# Designing a minibinder against a bacterial FHA domain protein

The target is an FHA domain-containing protein from a Gammaproteobacteria bacterium, and the sequence used may be just one domain of it.

Target sequence: MPKLVLVFEDVAVKEYALARQELLIGRLPEAAISLDDATVSSRHAILESEVARDHSQTFYIRDLSSRNGTYMDGRRILRKPLHHGDEFRIGWSTFRFLASDGRVLQV

The site combines strand residues, including Leu6, Phe8, Val11, Val13, Lys14, Ser34, Leu35 and Ser93, with the loop residues Glu9, Asp10, Asp36 and Trp92. The binder is a helical protein of 78 residues.

Starting binder: PSAAHLALVAKVNQGVRFTEPLVERVVGKMTLARQRDFYRYLRRLFARGEAERYSPRVRRTLRMFPRALKRALERAAQ

Folding the sequences together gives this model.
């Protein structure tokens, strides 16, 4: 099961199961990931997936024209694929994507 | 305000439950310099009464960190 973890000081402090094709991230209480953070837009970003013909799933993080942006590696992004271990930041929140197979490549 | 402090408040308001083991893990991942800076900042926050603007739940969580940070800094000094 792929998941997104909320990271604080490099520690996973909360997990979100990615059982759906789309998860809204934003300040709205109704968002799938609701962030109580004034720097975050009501509808800030969406985590979405595409299923390939071989049934593999690729997740993407897409900014929804947010006021302050969505960031990967310190750069503002519009839409990016997520691989195992990738991080993105929205406001004061850093998220890490963990792929379902859990493969870890040591460097 | 410290970026780490604001991030912590946001996490509590998002429903993260900071147990003592979790607080110890978070502190243990910090560098020594980070531990000192965060400890000093939080001590000042409480001494100035600035923590009173936060909910009781946020205040309780904020109080857990100085205890863990002090223990970590004392261990590093040995």
């Amino acid at each position: 099961m792929p998941k997104l973890v909320l990271v604080f000081e490099d520690v996973a402090v909360k997990e979100y199961a990615l059982a759906r094709q789309e998860l809204l991230i934003g300040r709205l209480p109704e968002a799938a990931i609701s962030l109580d953070d004034a720097t975050v837009s009501s509808r800030h970003a969406i985590l979405e997936s595409e299923v390939a013909r071989d049934h593999s799933q690729t997740f993407y993080i897409r900014d929804l024209s947010s006021r302050n942006g969505t960031y990967m590696d310190g750069r503002r992004i519009l839409r990016k694929p997520l691989h195992h271990g990738d991080e993105f930041r929205i406001g004061w929140s850093t998220f890490r994507f963990l792929a379902s197979d859990g493969r870890v490549l040591q460097v | 305000p410290s970026a780490a402090h604001l991030a912590l408040v946001a996490k509590v308001n998002q429903g993260v439950r900071f147990t003592e083991p979790l607080v110890e893990r978070v502190v243990g991942k910090m560098t020594l310099a980070r531990q000192r800076d965060f400890y000093r900042y939080l001590r000042r926050l409480f001494a100035r009464g600035e923590a009173e603007r936060y909910s009781p739940r946020v205040r309780r969580t904020l109080r857990m960190f100085p205890r863990a940070l002090k223990r970590a800094l004392e261990r590093a000094a040995q």

All structures and binding effects described here are computed, not measured. Each mutant is made from, and compared with, the parent sequence, meaning the best binder so far.

## 1. What does Pro21Ala do in helix 2?

Result: Predicted affinity is about the same, so the parent sequence stays. Neither proline nor alanine makes steady contact with the target here.

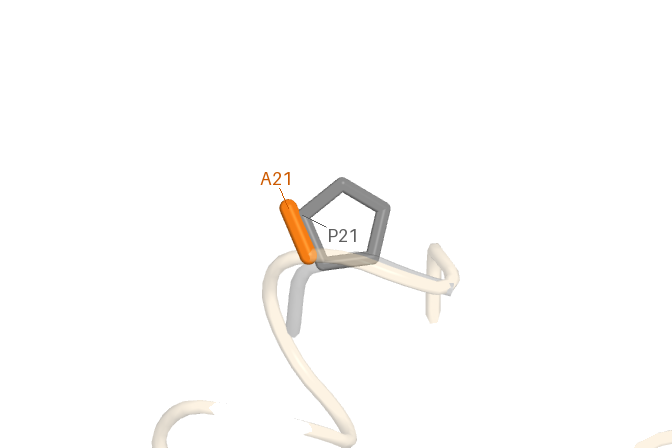
Pro21Ala, with no target residue near enough to draw; close-ups show old side chains in gray, new ones in orange and target residues in blue. Throughout, dashed lines are the polar contacts of just the one model drawn; the text counts only contacts that most of the models share.

## 2. How do Ala7Val, Val16Trp and Phe18Val fare together?

Result: The mutant is expected to be a weaker binder and is dropped. In the parent sequence, binder Ala7 and Phe18 rest against target Phe8, while binder Val16 meets target Val13 and Lys14. The mutant cannot be placed reliably. Resizing these side chains may spoil a close fit, but no single mutation can be blamed.

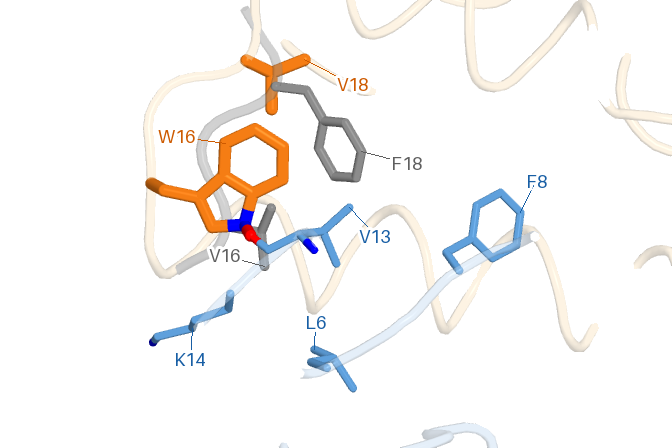
Val16Trp and Phe18Val, with target Leu6, Phe8, Val13 and Lys14.

## 3. What follows from Val9His, Gln14Glu and Glu52Arg?

Result: Predicted affinity increases, and this becomes the parent sequence. Binder His9 reaches target Trp92, which valine did not steadily touch. Binder Glu14 keeps glutamine's contact with target Leu35 and its hydrogen bonds to Lys14 and Ser93, and also meets target Leu6. Binder loop position 52 stays off the interface, while binder Lys11 loses its hydrogen bond to the target Trp92 backbone. The credit cannot be divided among the mutations.

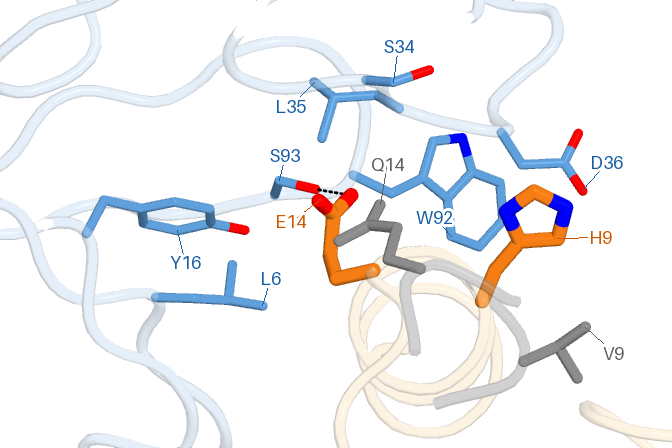
Gln14Glu and Val9His, with target residues including Leu6, Leu35, Trp92 and Ser93.

## 4. What is the effect of Leu6Met in helix 1?

Result: This mutation is predicted to be harmful and is not kept. Binder Leu6 lies against target Trp92, whereas the methionine mutant has no dependable binding position. Both residues are hydrophobic, so leucine's branched, less flexible shape may be what suits the ring.

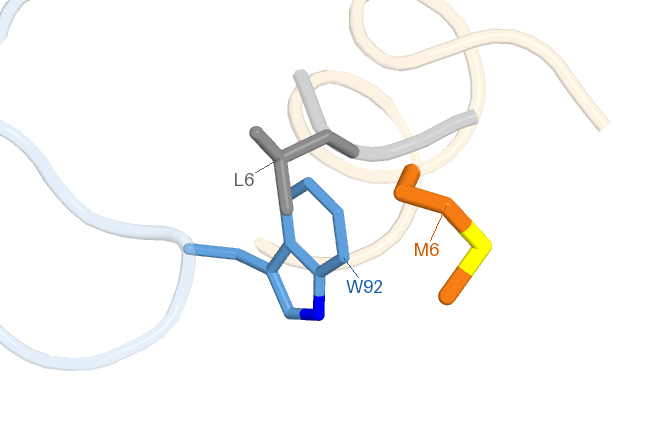
Leu6Met, with target Trp92.

## 5. What happens with Val16Ile, Arg34Glu and Phe65Val?

Result: The mutant is predicted to bind far more weakly and is discarded. Its placement is uncertain, but the parent's contacts suggest causes. Binder Arg34 forms a salt bridge with target Glu9, which a glutamate would repel. Binder Phe65 touches target Phe8, which valine may be too short to reach. Isoleucine also adds bulk beside target Val13 and Lys14.

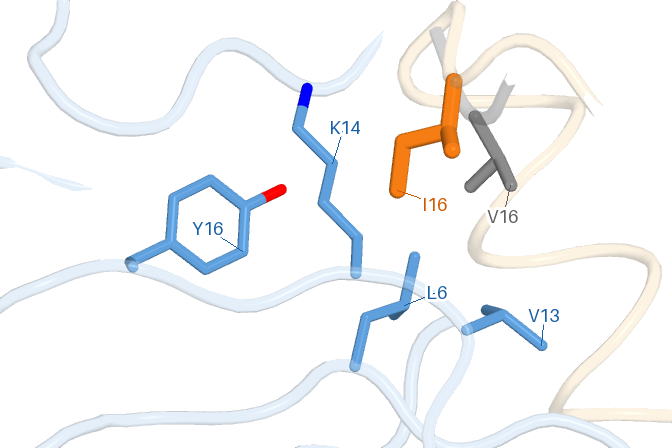
Val16Ile laid onto the earlier design's pose, with target Leu6, Val13, Lys14 and Tyr16.

## 6. How does the binder respond to Asn13Asp, Glu14Asp and Lys29Glu?

Result: Predicted affinity decreases sharply, so the parent sequence stands. In the parent, binder Asn13 touches target Asp36, binder Glu14 hydrogen-bonds to target Lys14 and Ser93, and binder Lys29 lies against target Val11. No reliable complex emerges for the mutant. Added negative charge near an acidic site is a plausible cause, as is the shorter reach at binder position 14.

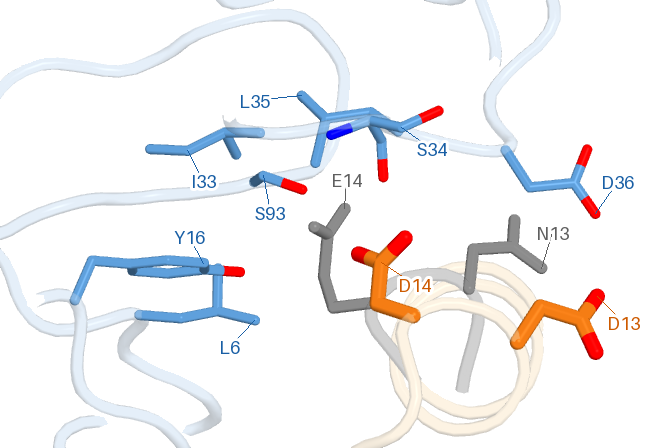
Glu14Asp and Asn13Asp, with target residues including Leu35, Asp36 and Ser93.

## 7. What do His9Val, Lys11Ala and Glu14Gln do in helix 1?

Result: The mutant is expected to be a much stronger binder and becomes the parent sequence. Binder Lys11 touched target Leu6, Val7, Phe8 and Val13 and hydrogen-bonded to the Val7 backbone, while alanine only grazes target Leu6. Binder Gln14 trades the hydrogen bond to target Ser93 for bonds to the Ser34 and Asp36 backbone, which its amide can donate and a charged glutamate cannot. Binder Val9 gives up histidine's contact with target Trp92.

Positions 9 and 14 are now back to their starting residues, leaving Lys11Ala and Glu52Arg as the only differences from the start. Removing a charged lysine from a hydrophobic patch may explain the gain, though that mutation is not tested alone.

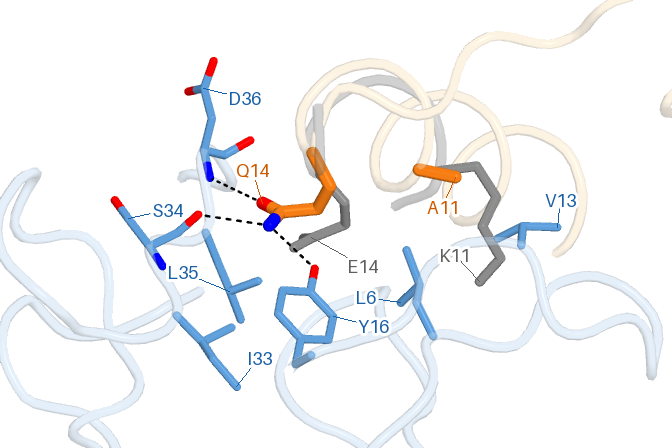
Glu14Gln and Lys11Ala, with target residues including Leu6, Val13, Ser34 and Asp36.

## 8. What does Leu8His change in helix 1?

Result: The mutation is predicted to be very harmful and is rejected. Histidine keeps leucine's contact with target Phe8 and adds a hydrogen bond to target Glu9. However, binder Asn13 and Gln14 lose hydrogen bonds to the backbone of target Asp36 and Ser34, respectively. A polar ring may suit this hydrophobic spot poorly and shift the helix.

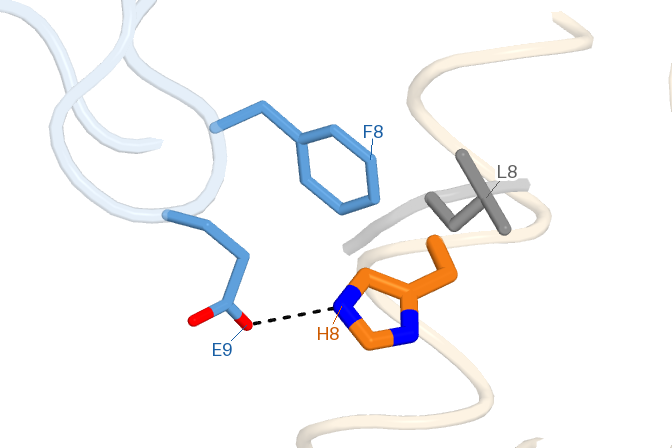
Leu8His, with target Phe8 and Glu9.

## 9. What comes of Gln14Met, Leu22Gln and Val26Arg?

Result: This mutant is predicted to bind much more weakly and is set aside. It has no trustworthy pose, so explanations are tentative. Methionine cannot reproduce the side-chain hydrogen bonds of binder Gln14. In helix 2, polar residues replace Leu22, which covers target Val13, and Val26, which fits against target Phe8, Glu9 and Val11.

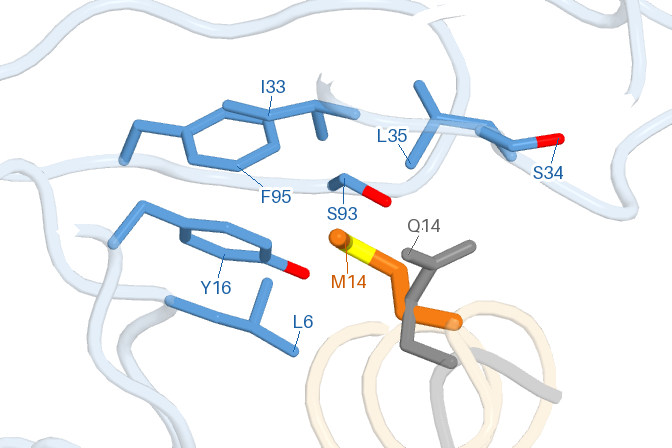
Gln14Met, with target residues including Leu6, Ser34, Leu35 and Ser93.

## 10. How does Leu8Ile compare?

Result: Predicted affinity decreases, and leucine stays. Isoleucine still touches target Phe8, and binder Ala3 gains contact with target Trp92, so the contacts do not explain the loss. Isoleucine branches nearer the backbone, which may fit this helical position less well.

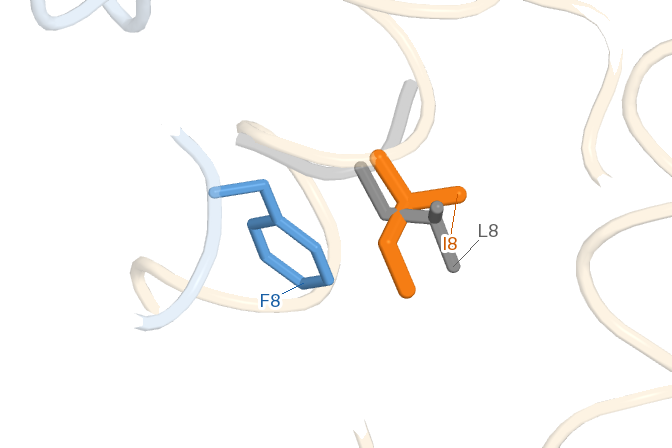
Leu8Ile, with target Phe8.

## 11. What do Ala7Thr, Leu8Val and Phe65Val do together?

Result: A far weaker binder is expected, and the mutations are dropped. All three original residues touch target Phe8. Binder Thr7 and Val8 still do, but Val65 in helix 4 has no steady target contact. Thinner hydrophobic cover around the ring may be responsible, although threonine and valine also favor helices less than alanine and leucine do.

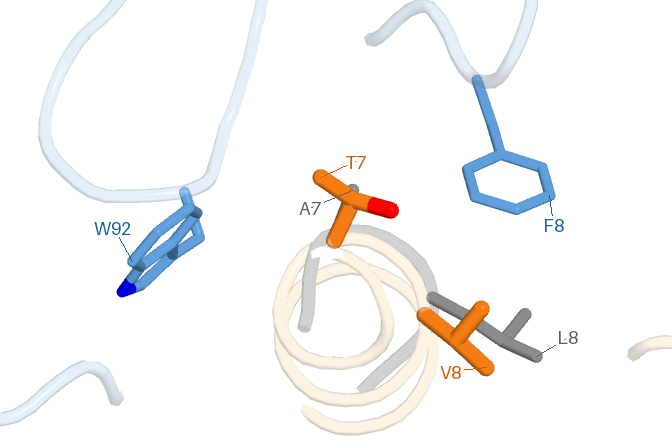
Ala7Thr and Leu8Val, with target Phe8 and Trp92.

## 12. What is the effect of Phe65His in helix 4?

Result: Predicted affinity falls steeply, so phenylalanine is retained. Histidine loses the contact with target Phe8. Binder Phe38 now touches that ring, while binder Val16 loses contact with target Lys14. This single mutation suggests that position 65 needs a large nonpolar side chain, consistent with both mutants carrying valine there.

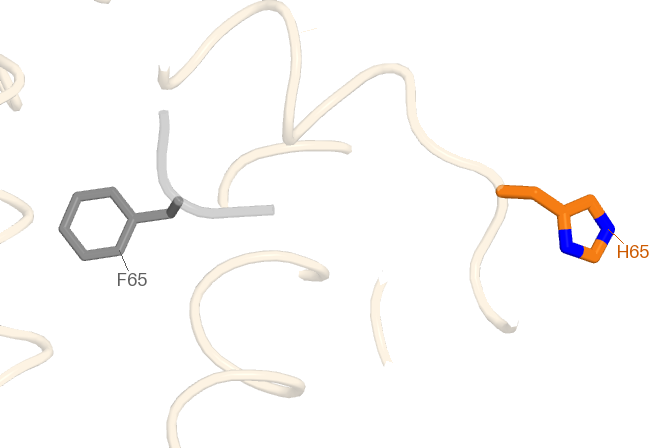
Phe65His, with the old binder laid onto the new pose and no target residue near enough to draw.

## 13. How do Leu6Glu, Asn13Tyr and Arg34Leu fare?

Result: The combination is predicted to be harmful and is not carried forward. Binder Glu6 still meets target Trp92, but puts a charge against the ring. Binder Tyr13 touches target Asp36 without asparagine's hydrogen bond to its backbone. Binder Leu34 only brushes target Glu9, and the salt bridge is gone. Any of these could contribute.

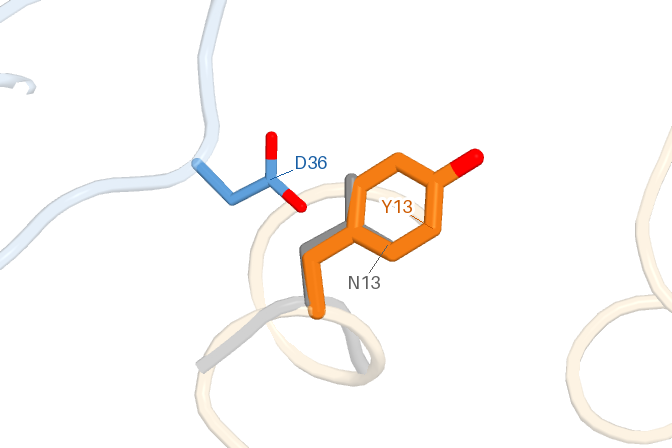
Asn13Tyr, with target Asp36.

## 14. What happens with Ala4Met, Val16Ile and Val26Ile?

Result: The mutant is predicted to bind more weakly, leaving the parent sequence in place. Binder Met4 meets target Glu9 more fully than alanine, Ile16 additionally reaches target Leu6, and Ile26 keeps valine's partners. Elsewhere, binder Ala10 leaves target Trp92, Gln14 leaves target Leu6, and Asn13 loses its hydrogen bond to target Asp36. The added bulk may nudge helix 1 out of place.

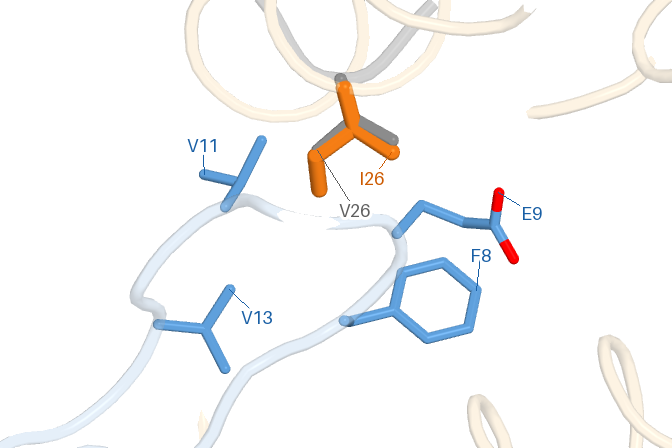
Val26Ile, with target Phe8, Glu9, Val11 and Val13.

## 15. What does Gln14Asn do?

Result: The mutation is predicted to be harmless but offers no gain, so glutamine stays. Asparagine keeps the hydrogen bonds to target Lys14 and Asp36, swaps the one to Ser34 for Ser93, and loses contact with target Leu6. Binder Asn13 also loses its bond to target Asp36. Either amide seems able to find partners here.

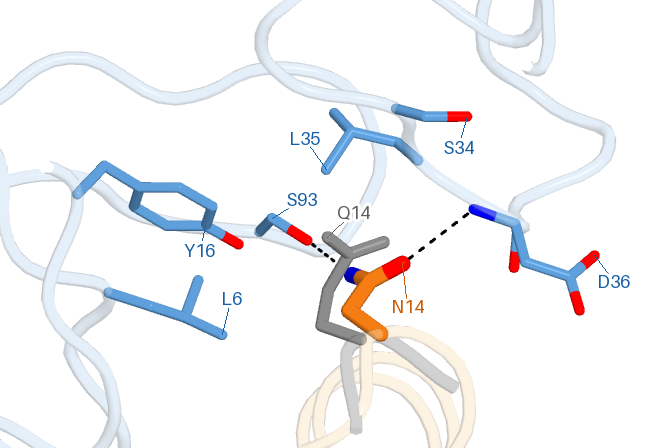
Gln14Asn, with target residues including Ser34, Leu35, Asp36 and Ser93.

## 16. What follows from Ala10Leu, Glu20Asp and Ala33Asp?

Result: This mutant is expected to be a weaker binder and is dropped. Binder Leu10 keeps alanine's contact with target Trp92 and extends to target Asp37, while binder Asn13 loses its hold on target Asp36. Binder positions 20 and 33 have no steady target contact before or after, making the leucine the likeliest cause.

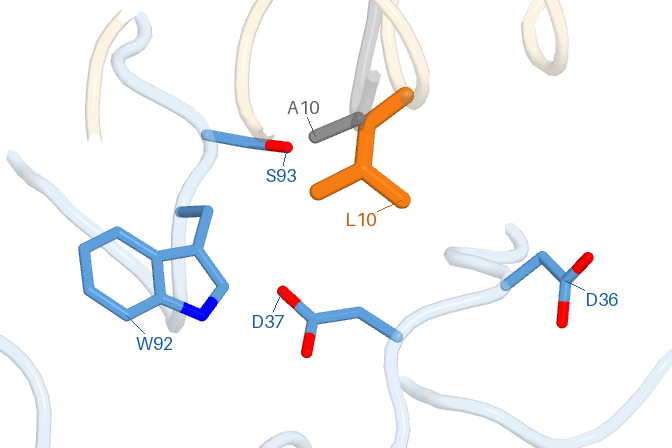
Ala10Leu, with target Asp36, Asp37, Trp92 and Ser93.

## 17. How do Ala7Leu, Gln14Leu and Val16Ile compare?

Result: Predicted affinity decreases greatly, and the parent sequence is kept. The mutant's binding position is unresolved. Binder Leu14 has no amide to offer the backbone of target Ser34 and Asp36. The larger residues at binder positions 7 and 16 may also crowd target Phe8 and Val13.

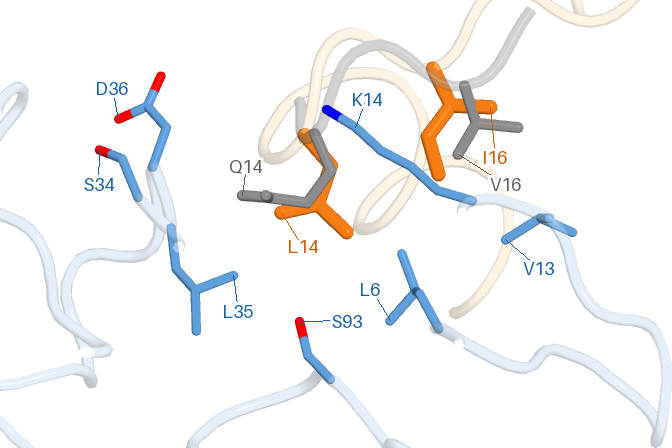
Gln14Leu and Val16Ile, with target residues including Val13, Lys14, Ser34 and Asp36.

## 18. What does His5Phe change in helix 1?

Result: The mutant is predicted to bind more tightly and becomes the parent sequence. Neither residue steadily touches the target, and binder Gln14 loses its hydrogen bond to target Ser34, so the contacts do not account for the gain. Phenylalanine may help the binder's own packing.

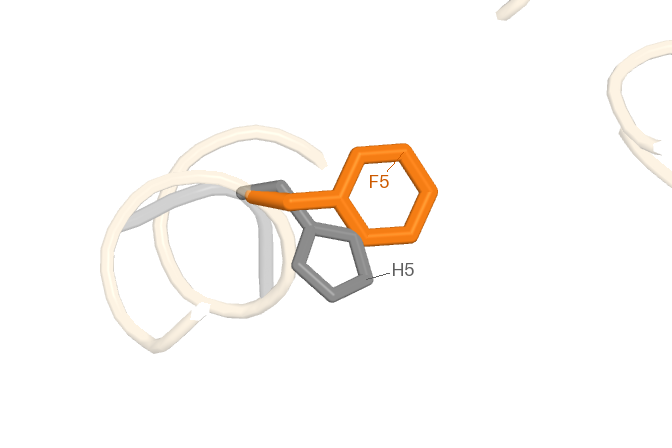
His5Phe, with no target residue near enough to draw.

## 19. What does Ala10Leu do alone?

Result: Predicted affinity decreases, so alanine stays. Leucine again touches target Trp92 and Asp37, and binder Asn13 again loses contact with target Asp36. New hydrogen bonds from binder Gln14 to target Tyr16 and Ser34 do not compensate. As with mutant 16, a bulky nonpolar side chain appears to fit poorly beside this acidic stretch.

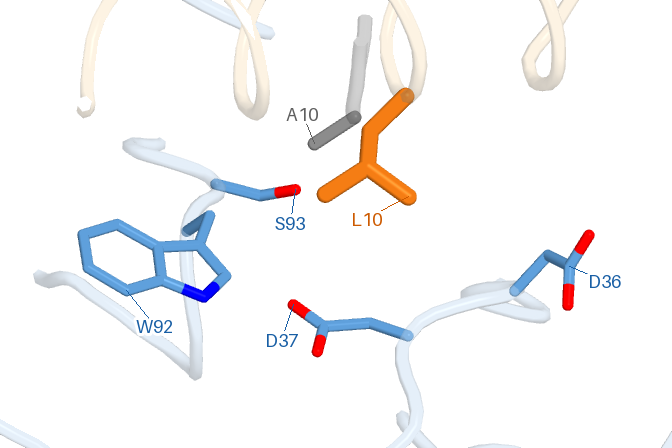
Ala10Leu, with target Asp36, Asp37, Trp92 and Ser93.

## The final design

The best design is mutant 18, which differs from the start by His5Phe, Lys11Ala and Glu52Arg. It is predicted to bind far more tightly than the starting binder, and its interface is modelled with confidence.

Final binder: PSAAFLALVAAVNQGVRFTEPLVERVVGKMTLARQRDFYRYLRRLFARGEARRYSPRVRRTLRMFPRALKRALERAAQ

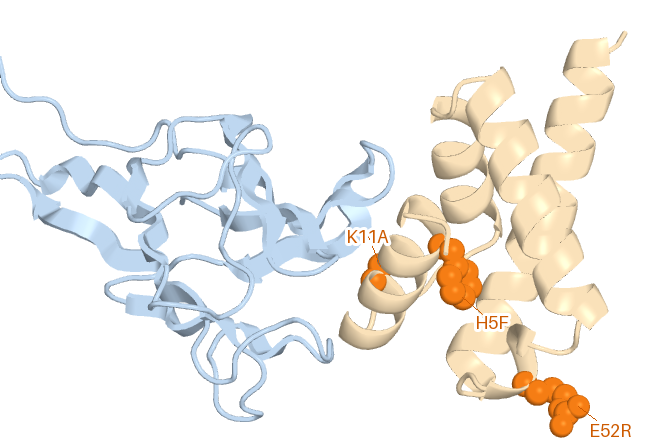
The final complex, with the target in pale blue, the binder in pale orange and side chains that differ from the start as orange spheres.

## What this target wants from a binder

The predictions favor a close hydrophobic fit around target Phe8, supplied by binder Ala7, Leu8, Phe18, Val26 and Phe65. Single mutations support leucine at 8 and phenylalanine at 65 most directly. Against target Trp92, they favor leucine at binder position 6 and a small alanine at 10. Binder Val16 and Leu22 cover target Val13, though these are tested only in combinations.

Among polar contacts, the predictions favor an amide, glutamine or asparagine, at binder position 14, asparagine at 13 beside target Asp36, and arginine at 34 opposite target Glu9. The best design also has alanine at 11, plus Phe5 and Arg52 away from the interface.

They disfavor polar residues around target Phe8, extra bulk at snug positions, and combinations that add negative charge near target Glu9 and Asp36. A new contact is not enough to raise predicted affinity, especially when it displaces an existing one.